The target is S-(hydroxymethyl)glutathione synthase from Gammaproteobacteria: MTEIANGSCNCGSVNFRISVIPEDVYICHCSICRKATGGGGIAVTVIANESFEWGSGQDHIKIWRKPNHDWQTSFCSECGSSLPGKNDDKAMYVPVSLLDTGFERLKVKQHLFLDSKAVWEEVDENSSA

The starting design is a 75-residue minibinder: GSSPEVEEVIRRANEMQRQLHYINQLVRRAEQGDEEAAREAERQMELLTAYLKQNRGRFAGHAQNELELLRRRLQ

Backbone model:
């Protein structure tokens, strides 16, 4: 039996699978994440590249590369959902809100870049692991 | 579950944010007129820049953006 988490963008065009059930959630509060989502940041998990597989809809993945930066934004061209992308050649950065199944074990492990937290948010800083 | 590769990515991200936090504290002191904090902030910004170039990836991109914002405050 293989336990798989499944995810998709809001319109369903882009979908993916993770061959392990993710558990650790990192909430990034940096300014670029807030601009990318229009919210207080983004909640992600980090998965080894070998555990991640695109299903269908890859032709809808659009990439914007920030000039003179390591940052790039991957998003669905139809609905705008932020999509998974490589952190580097070892690991995928996966927005956990995209998960349709396999999300039940997710727990916030750490808040990242709290100095850049949105002024309207209240965060329990002692909940960081 | 986390693999050694994932743990290393997270360890590097934690180091980036630790350095950013220290720089942020120095910049706040510099904005209050502490000239020694301003000089130390510049030194620490150069060290973090070098660290980011050696540890490329999406988390480094997050840190790079935050560092740029701190540099602008120190002008």
């Amino acid at each position: 039996m293989t336990e798989i988490a499944n995810g998709s963008c809001n319109c369903g065009s882009v979908n993916f699978r993770i061959s392990v059930i993710p558990e650790d959630v990192y909430i990034c509060h940096c300014s670029i994440c807030r601009k990318a989502t229009g919210g207080g940041g983004i909640a992600v998990t980090v998965i080894a590249n070998e555990s991640f597989e695109w299903g269908s809809g890859q032709d809808h993945i659009k990439i914007w590369r920030k000039p003179n930066h390591d940052w790039q934004t991957s998003f669905c061209s139809e609905c705008g959902s932020s999509l998974p992308g490589k952190n580097d050649d070892k690991a995928m950065y996966v927005p956990v809100s995209l998960l349709d199944t396999g999300f039940e074990r997710l727990k916030v492990k750490q808040h990242l870049f709290l100095d850049s937290k949105a002024v309207w948010e209240e965060v329990d800083e002692n909940s960081s692991a | 579950g986390s693999s050694p590769e994932v743990e290393e990515v997270i360890r590097r991200a934690n180091e980036m944010q630790r350095q950013l936090h220290y720089i942020n504290q120095l910049v706040r002191r510099a904005e209050q007129g502490d000239e020694e904090a301003a000089r130390e902030a510049e030194r620490q910004m150069e060290l973090l820049t070098a660290y980011l170039k050696q540890n490329r990836g999406r988390f480094a991109g997050h840190a790079q953006n935050e560092l740029e914002l701190l540099r602008r405050r120190l002008q």

The site combines target strands, carrying Tyr26, Val46, Asn87, Tyr93 and Leu112, with loops, carrying Asp70, Trp71, Phe113, Asp115 and Ser116, and a partly helical stretch from Cys30 to Cys33. The binder meets it mainly with its first and third helices. Nothing here has been assayed; every structure and every effect on binding is a model's prediction. Each round makes swaps in the parent, the best binder so far, and compares the variant with it.

## Round 1: Arg56 and Glu66

Put threonine in place of Arg56, which forms a salt bridge with target Asp70, and lysine in place of Glu66, which hydrogen-bonds to target Ser31 and Ser116. Should the variant bind more tightly than the parent?

Prediction: No, binding is far weaker. Thr56 loses the bridge, and Lys66 loses the serine bonds, only grazing target Ser116. Either loss could contribute, and the parent stays.

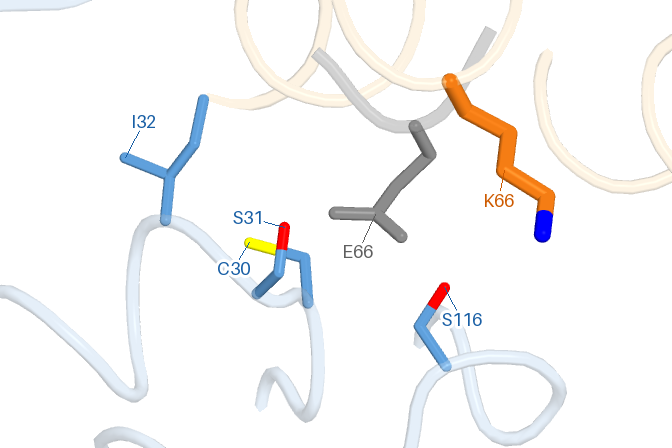
Lysine in place of Glu66 near target Ser31 and Ser116, with the old side chain gray, the new one orange and target residues blue. Each close-up shows one of several predicted models, with close polar atoms joined by dashes; the text follows the consensus of the predictions, so the two can differ.

## Round 2: Arg56 and Asn65

Take lysine in place of Arg56, the loop partner of target Asp70, and glutamate in place of Asn65, which bonds to target Ser31. Is this an upgrade or a downgrade?

Prediction: Neither; a sideways move. Lys56 touches target Asp70 without a salt bridge, and Glu65 bonds to target His69 instead. The lost interactions may be minor, or offset by the new one.

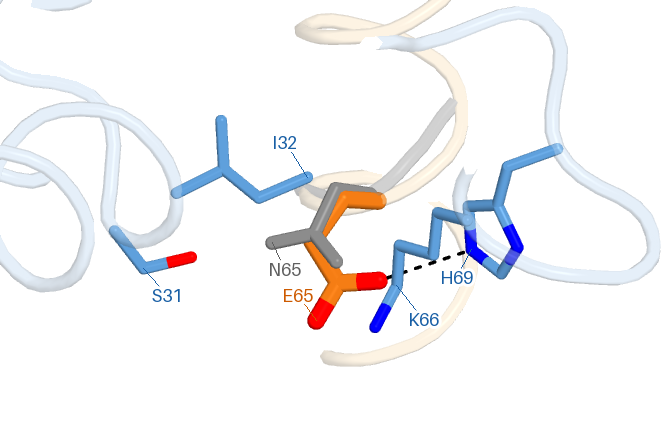
Glutamate in place of Asn65, with target Ser31, Ile32 and His69.

## Round 3: Gly61 and Glu66

In the third helix, try serine in place of Gly61, which skims target residues 69 to 71, and isoleucine in place of Glu66, partner of the two target serines. Can this be called beneficial?

Prediction: No, it is detrimental. Ser61 bonds to the backbone of target Trp71, and Ile66 rests against target Cys30, Phe113 and Ser116. A hydrocarbon side chain cannot hydrogen-bond, which probably outweighs those gains.

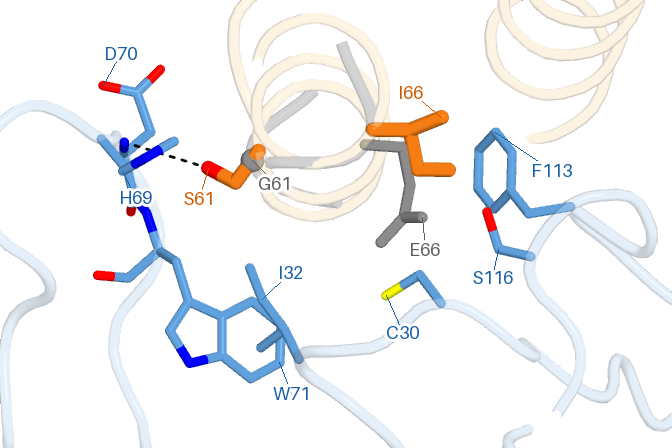
Serine in place of Gly61 and isoleucine in place of Glu66, with target Cys30, Trp71, Phe113 and Ser116.

## Round 4: His21 and Gly57

Consider arginine in place of His21, which bonds to target Asp115, and tyrosine in place of Gly57, which brushes target Asp70 and Asn87. Would you expect tighter binding?

Prediction: No, binding is weaker. Tyr57 leans on target Asn87, but Arg21 hardly reaches target Asp115. The lost bond may be responsible, or the binder's loop may need glycine's flexibility.

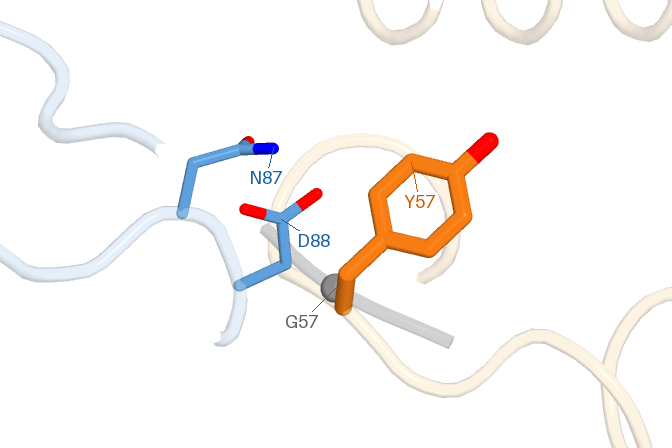
Tyrosine in place of Gly57, with target Asn87 and Asp88.

## Round 5: Asn14 and Glu66

Now put phenylalanine in place of Asn14, which bonds to target Gln110, and glutamine in place of Glu66, which bonds to target Ser31 and Ser116. Upgrade or downgrade?

Prediction: A downgrade. Phe14 meets target Tyr26, Gln110 and Leu112, while Gln66 keeps only the bond to target Ser116. Glutamine has glutamate's shape without its charge, so the charge may help hold target Ser31.

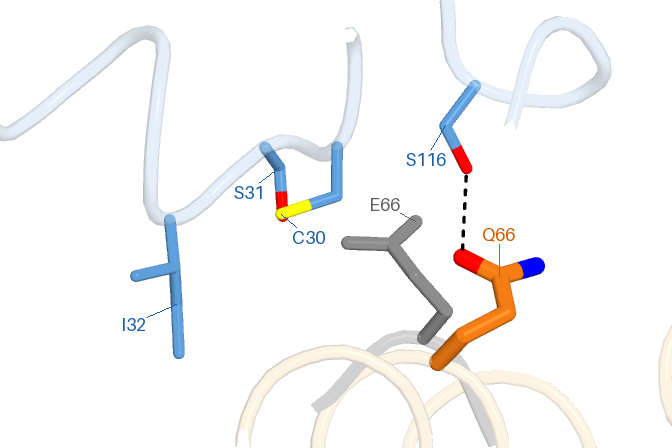
Glutamine in place of Glu66, with target Ser31 and Ser116.

## Round 6: Asn24

This swap is leucine in place of Asn24, a first-helix residue at the fringe of target Asp115. Does it benefit engagement of the target?

Prediction: No, it is inconsequential. Leu24 makes fuller contact with target Asp115, but a nonpolar group presumably gains little beside a carboxylate.

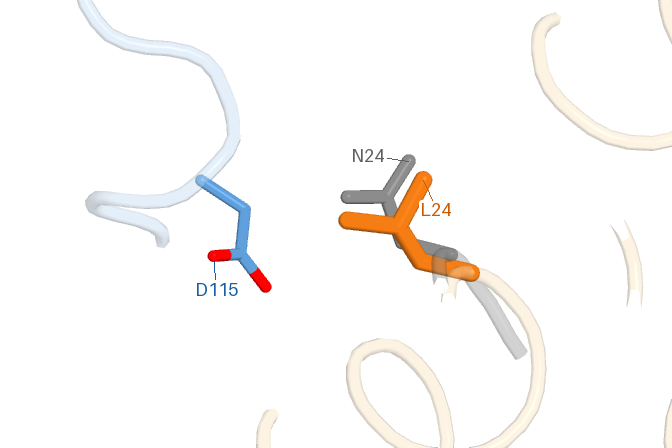
Leucine in place of Asn24, with target Asp115.

## Round 7: Ile10 and Glu66

Try histidine in place of Ile10, which lies against target Tyr26, and phenylalanine in place of Glu66, which links the target serines. Should the variant hold more tightly?

Prediction: No, binding is much weaker. His10 bonds to target Tyr26, while Phe66 lies against target Asp115 and Ser116 without the serine bonds. Some backbone bonds to target Asn87 also vanish, suggesting disruption beyond the swapped positions.

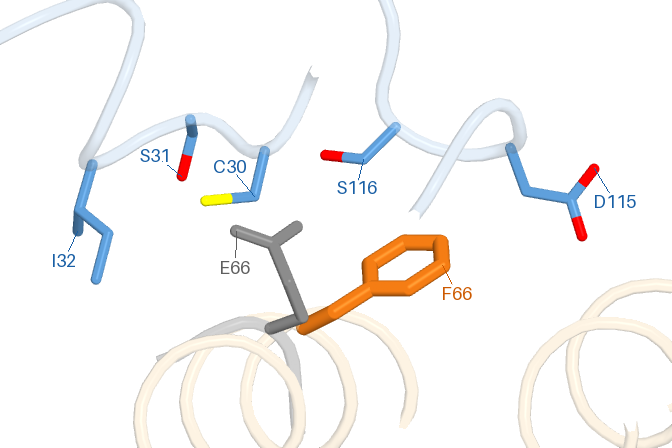
Phenylalanine in place of Glu66, with target Ser31, Asp115 and Ser116.

## Round 8: Glu5 and Gln64

Take lysine in place of Glu5, which touches target Lys90, and arginine in place of Gln64, which bonds to the target backbone at Asn68 and Asp70. Is that a step up or down?

Prediction: Neither. Lys5 forms a salt bridge with target Glu50, and Arg64 with target Asp70. Competition from water and the lost backbone bonds may cancel the benefit.

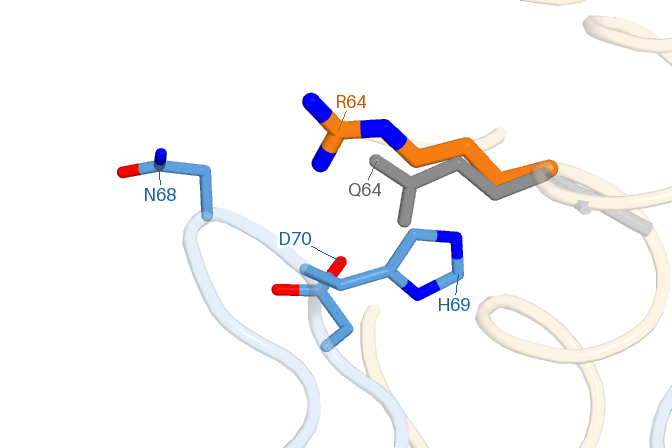
Arginine in place of Gln64, with target Asn68, His69 and Asp70.

## Round 9: Arg58 and Gln64

Put tyrosine in place of Arg58, which sits among target Trp71, Asn87 and Tyr93, and histidine in place of Gln64, which bonds to the backbone around target His69. Is the pair beneficial?

Prediction: No, it makes little difference. Tyr58 keeps target Asn87 and Tyr93 but loses Trp71 and Gln72, and His64 keeps only target His69. The contacts do not explain why these losses are tolerated.

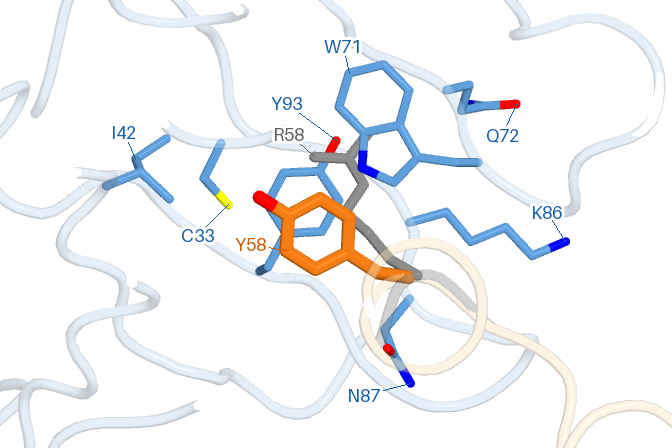
Tyrosine in place of Arg58, with target Trp71, Gln72, Asn87 and Tyr93.

## Round 10: Ala63 and Asn65

Consider methionine in place of Ala63, which touches target Phe113, and valine in place of Asn65, which contacts target Ser31 and Ile32. Do you expect binding to tighten?

Prediction: No, it is essentially unchanged. Met63 still meets target Phe113, and Val65 touches target Ile32, Lys66 and His69. Added packing may balance the hydrogen bonds lost at target Ser31 and Asn87.

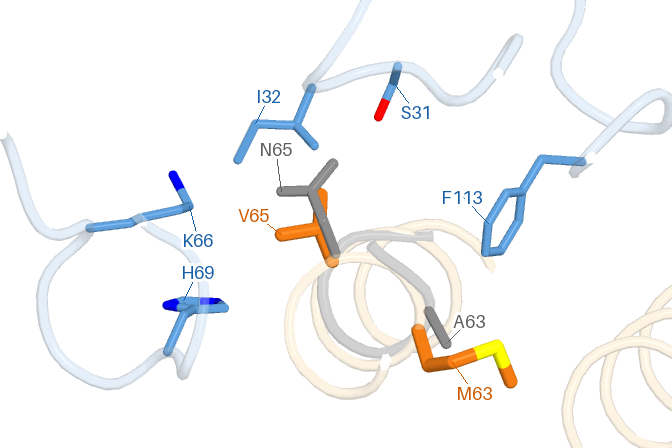
Methionine in place of Ala63 and valine in place of Asn65, with target Ser31, Ile32, His69 and Phe113.

## Round 11: Gln64 and Glu66

Try isoleucine in place of Gln64, which bonds to the target's loop backbone, and aspartate in place of Glu66, partner of target Ser31 and Ser116. An upgrade or a downgrade?

Prediction: A downgrade. Ile64 finds no lasting partner, and Asp66 bonds only to target Ser116. Aspartate keeps the charge but seems too short to reach both serines, though Ile64 may share the blame.

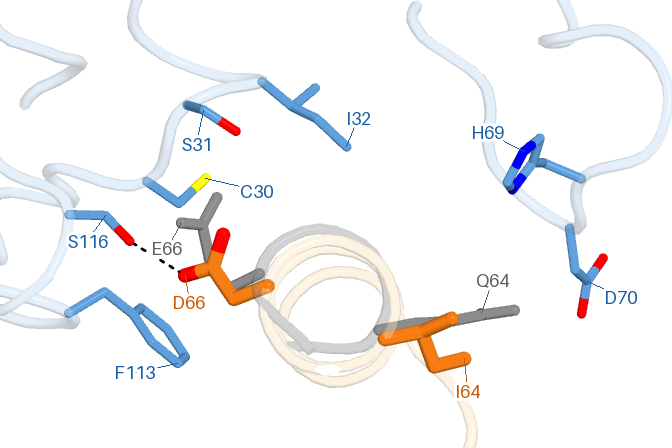
Isoleucine in place of Gln64 and aspartate in place of Glu66, with target Ser31, His69, Asp70 and Ser116.

## Round 12: Arg58

The parent is still the starting design. Put tryptophan in place of Arg58, which contacts target Trp71, Asn87, Tyr93 and the Gln72 backbone. Can this swap be regarded as beneficial?

Prediction: Yes, it is beneficial, and the variant becomes the parent. Trp58 keeps those partners, reaches target Cys33 and Val44, and hydrogen-bonds to target Tyr93. Its broad ring probably fills the pocket better while still offering a hydrogen-bond donor.

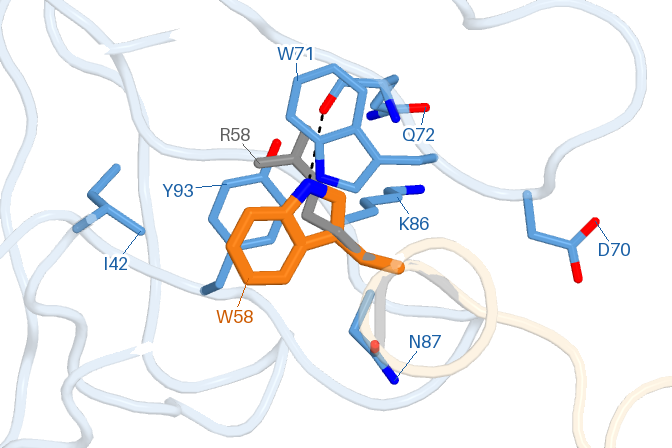
Tryptophan in place of Arg58, with target Trp71, Gln72, Asn87 and Tyr93.

## Round 13: Ile10 and Ala13

In the first helix, take methionine in place of Ile10, which touches target Tyr26, and valine in place of Ala13, which has no consistent partner. Should this bind more tightly than the parent?

Prediction: Yes, it binds more tightly, and both swaps carry forward. Met10 spans target Tyr26 and Val46, and Val13 reaches target Leu112. Together they appear to cover more nonpolar strand surface.

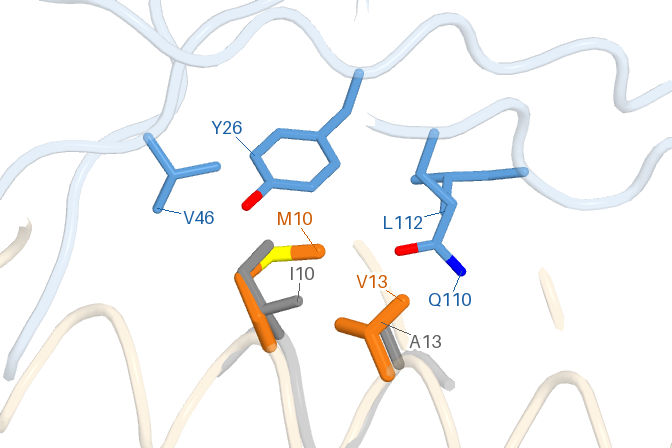
Methionine in place of Ile10 and valine in place of Ala13, with target Tyr26, Val46 and Leu112.

## Round 14: Asn14 and Arg56

Now try glycine in place of Asn14, which bonds to target Gln110, and lysine in place of Arg56, which pairs with target Asp70. Upgrade or downgrade?

Prediction: Neither; the move is sideways. Gly14 loses touch with the target, and Lys56 stays beside target Asp70 without bridging to it. Both polar interactions therefore look dispensable.

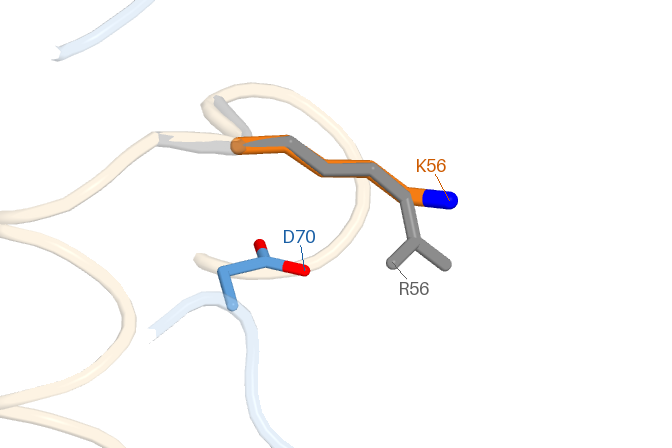
Lysine in place of Arg56, with target Asp70.

## Round 15: Leu20 and Arg56

Consider valine in place of Leu20, which rests on target Phe113, and tyrosine in place of Arg56, the salt-bridge partner of target Asp70. Does engagement benefit?

Prediction: No, the change is inconsequential. Val20 still reaches target Phe113, while Tyr56 merely skims target Asp70, Asp88 and Asp89. Again the bridge seems to count for little.

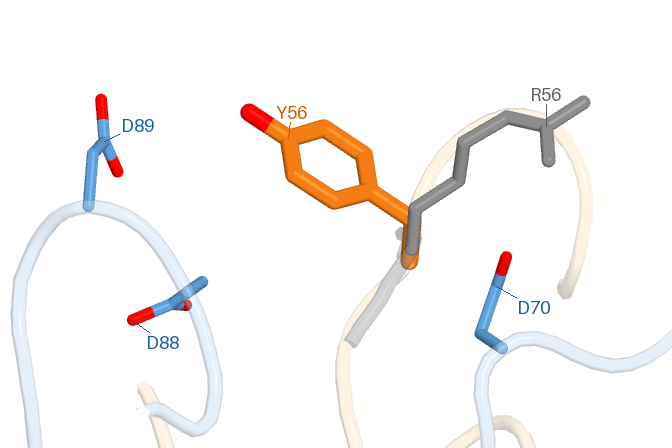
Tyrosine in place of Arg56, with target Asp70, Asp88 and Asp89.

## Round 16: Asn14 and His62

Put methionine in place of Asn14, partner of target Gln110, and alanine in place of His62, which contacts target Cys28, Cys30, Trp71 and Phe113. Would you expect a tighter complex?

Prediction: Yes, it binds more tightly, and both swaps join the parent. Met14 lies across target Tyr26, Gln110 and Leu112, while Ala62 keeps only target Cys30. Binder Arg28 also gains a salt bridge to target Asp115. Better strand packing, relief of crowding near the cysteines, or both could explain the gain.

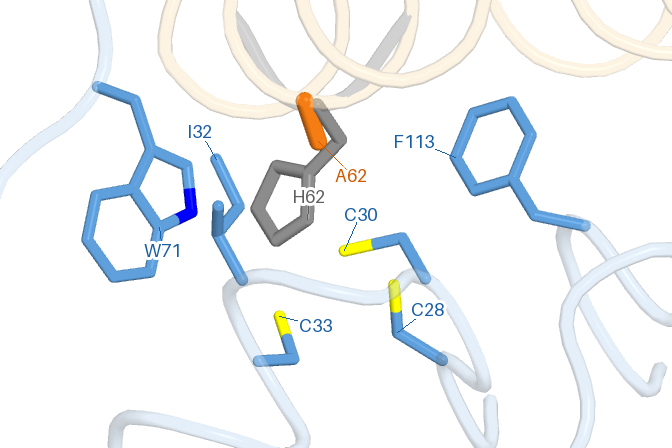
Alanine in place of His62, with target Cys28, Cys30, Trp71 and Phe113.

## Round 17: Trp58 and Gln64

Take lysine in place of Trp58, which nestles among target Cys33, Trp71, Asn87 and Tyr93, and glutamate in place of Gln64, which contacts target Asn68 and His69. Is this a step up or down?

Prediction: A step down. Lys58 preserves the hydrogen bonds but loses packing against target Cys33 and Asn87, and Glu64 brings negative charge close to target Asp70. An emptier pocket and repulsion are both plausible causes.

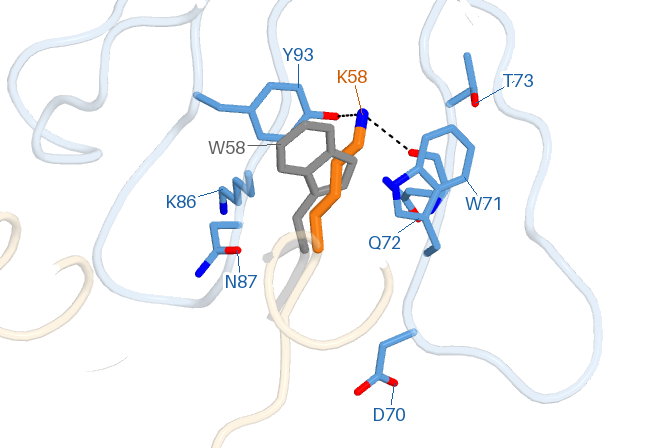
Lysine in place of Trp58, with target Trp71, Gln72, Asn87 and Tyr93.

## Round 18: Ser3 and Val6

Try aspartate in place of Ser3, which grazes target Ala48, and alanine in place of Val6, which covers target Val46, Ile47 and Ala48. Are these swaps beneficial?

Prediction: No, they are inconsequential, and the parent stays. Asp3 bonds to the backbone of target Ala48, while Ala6 retains only target Val46. Gain and loss may cancel.

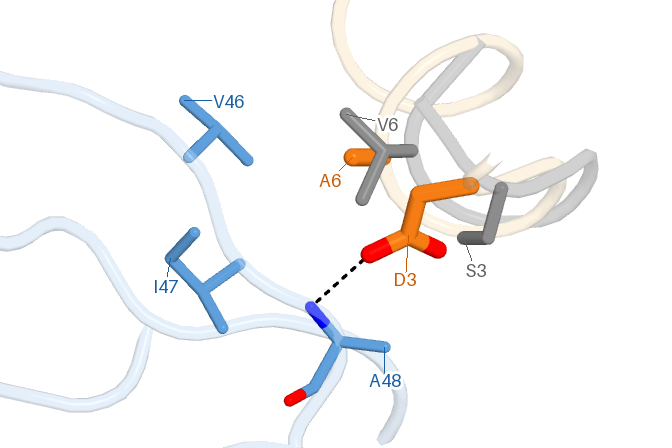
Aspartate in place of Ser3 and alanine in place of Val6, with target Val46, Ile47 and Ala48.

## What the target favors

The best design carries Met10, Val13, Met14, Trp58 and Ala62, and is predicted to bind far better than the start.

Its sequence is: GSSPEVEEVMRRVMEMQRQLHYINQLVRRAEQGDEEAAREAERQMELLTAYLKQNRGWFAGAAQNELELLRRRLQ

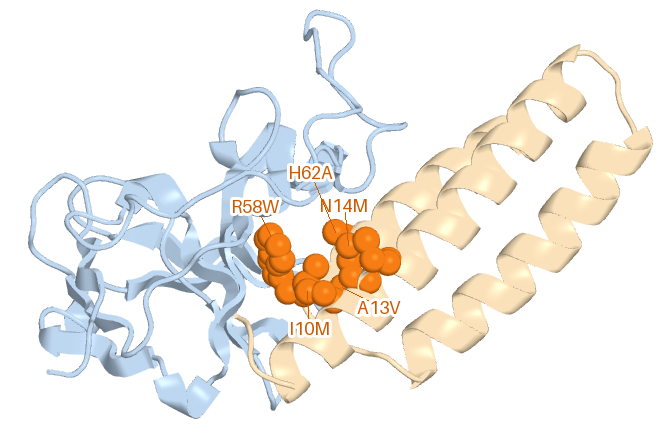
The final complex, with the target pale blue, the binder pale orange and side chains that differ from the start as orange spheres.

On the binder's third helix, the predictions favor tryptophan at 58, beside target Trp71 and Tyr93, the only gain traced to a single swap. They also favor glutamate at 66, whose length and charge seem suited to target Ser31 and Ser116. Every variant replacing it fares worse, especially those with lysine or phenylalanine, although each carries a second swap.

On the first helix, they favor nonpolar side chains at 10, 13 and 14, over target Tyr26, Val46 and Leu112. The evidence comes in pairs: Met10 with Val13, and Met14 with a small alanine at 62. Binder Gln17 and Phe59 also sit in the interface, but remain untested.

The predictions argue against changing binder His21 and Gly57 together to larger residues, or combining lysine at 58 with an acid at 64 near target Asp70. Binder positions 24, 56, 63 and 65 appear tolerant, and added salt bridges do not guarantee a gain. Overall, they favor filling the pocket and covering the nonpolar strands while preserving the glutamate's bonds to both target serines.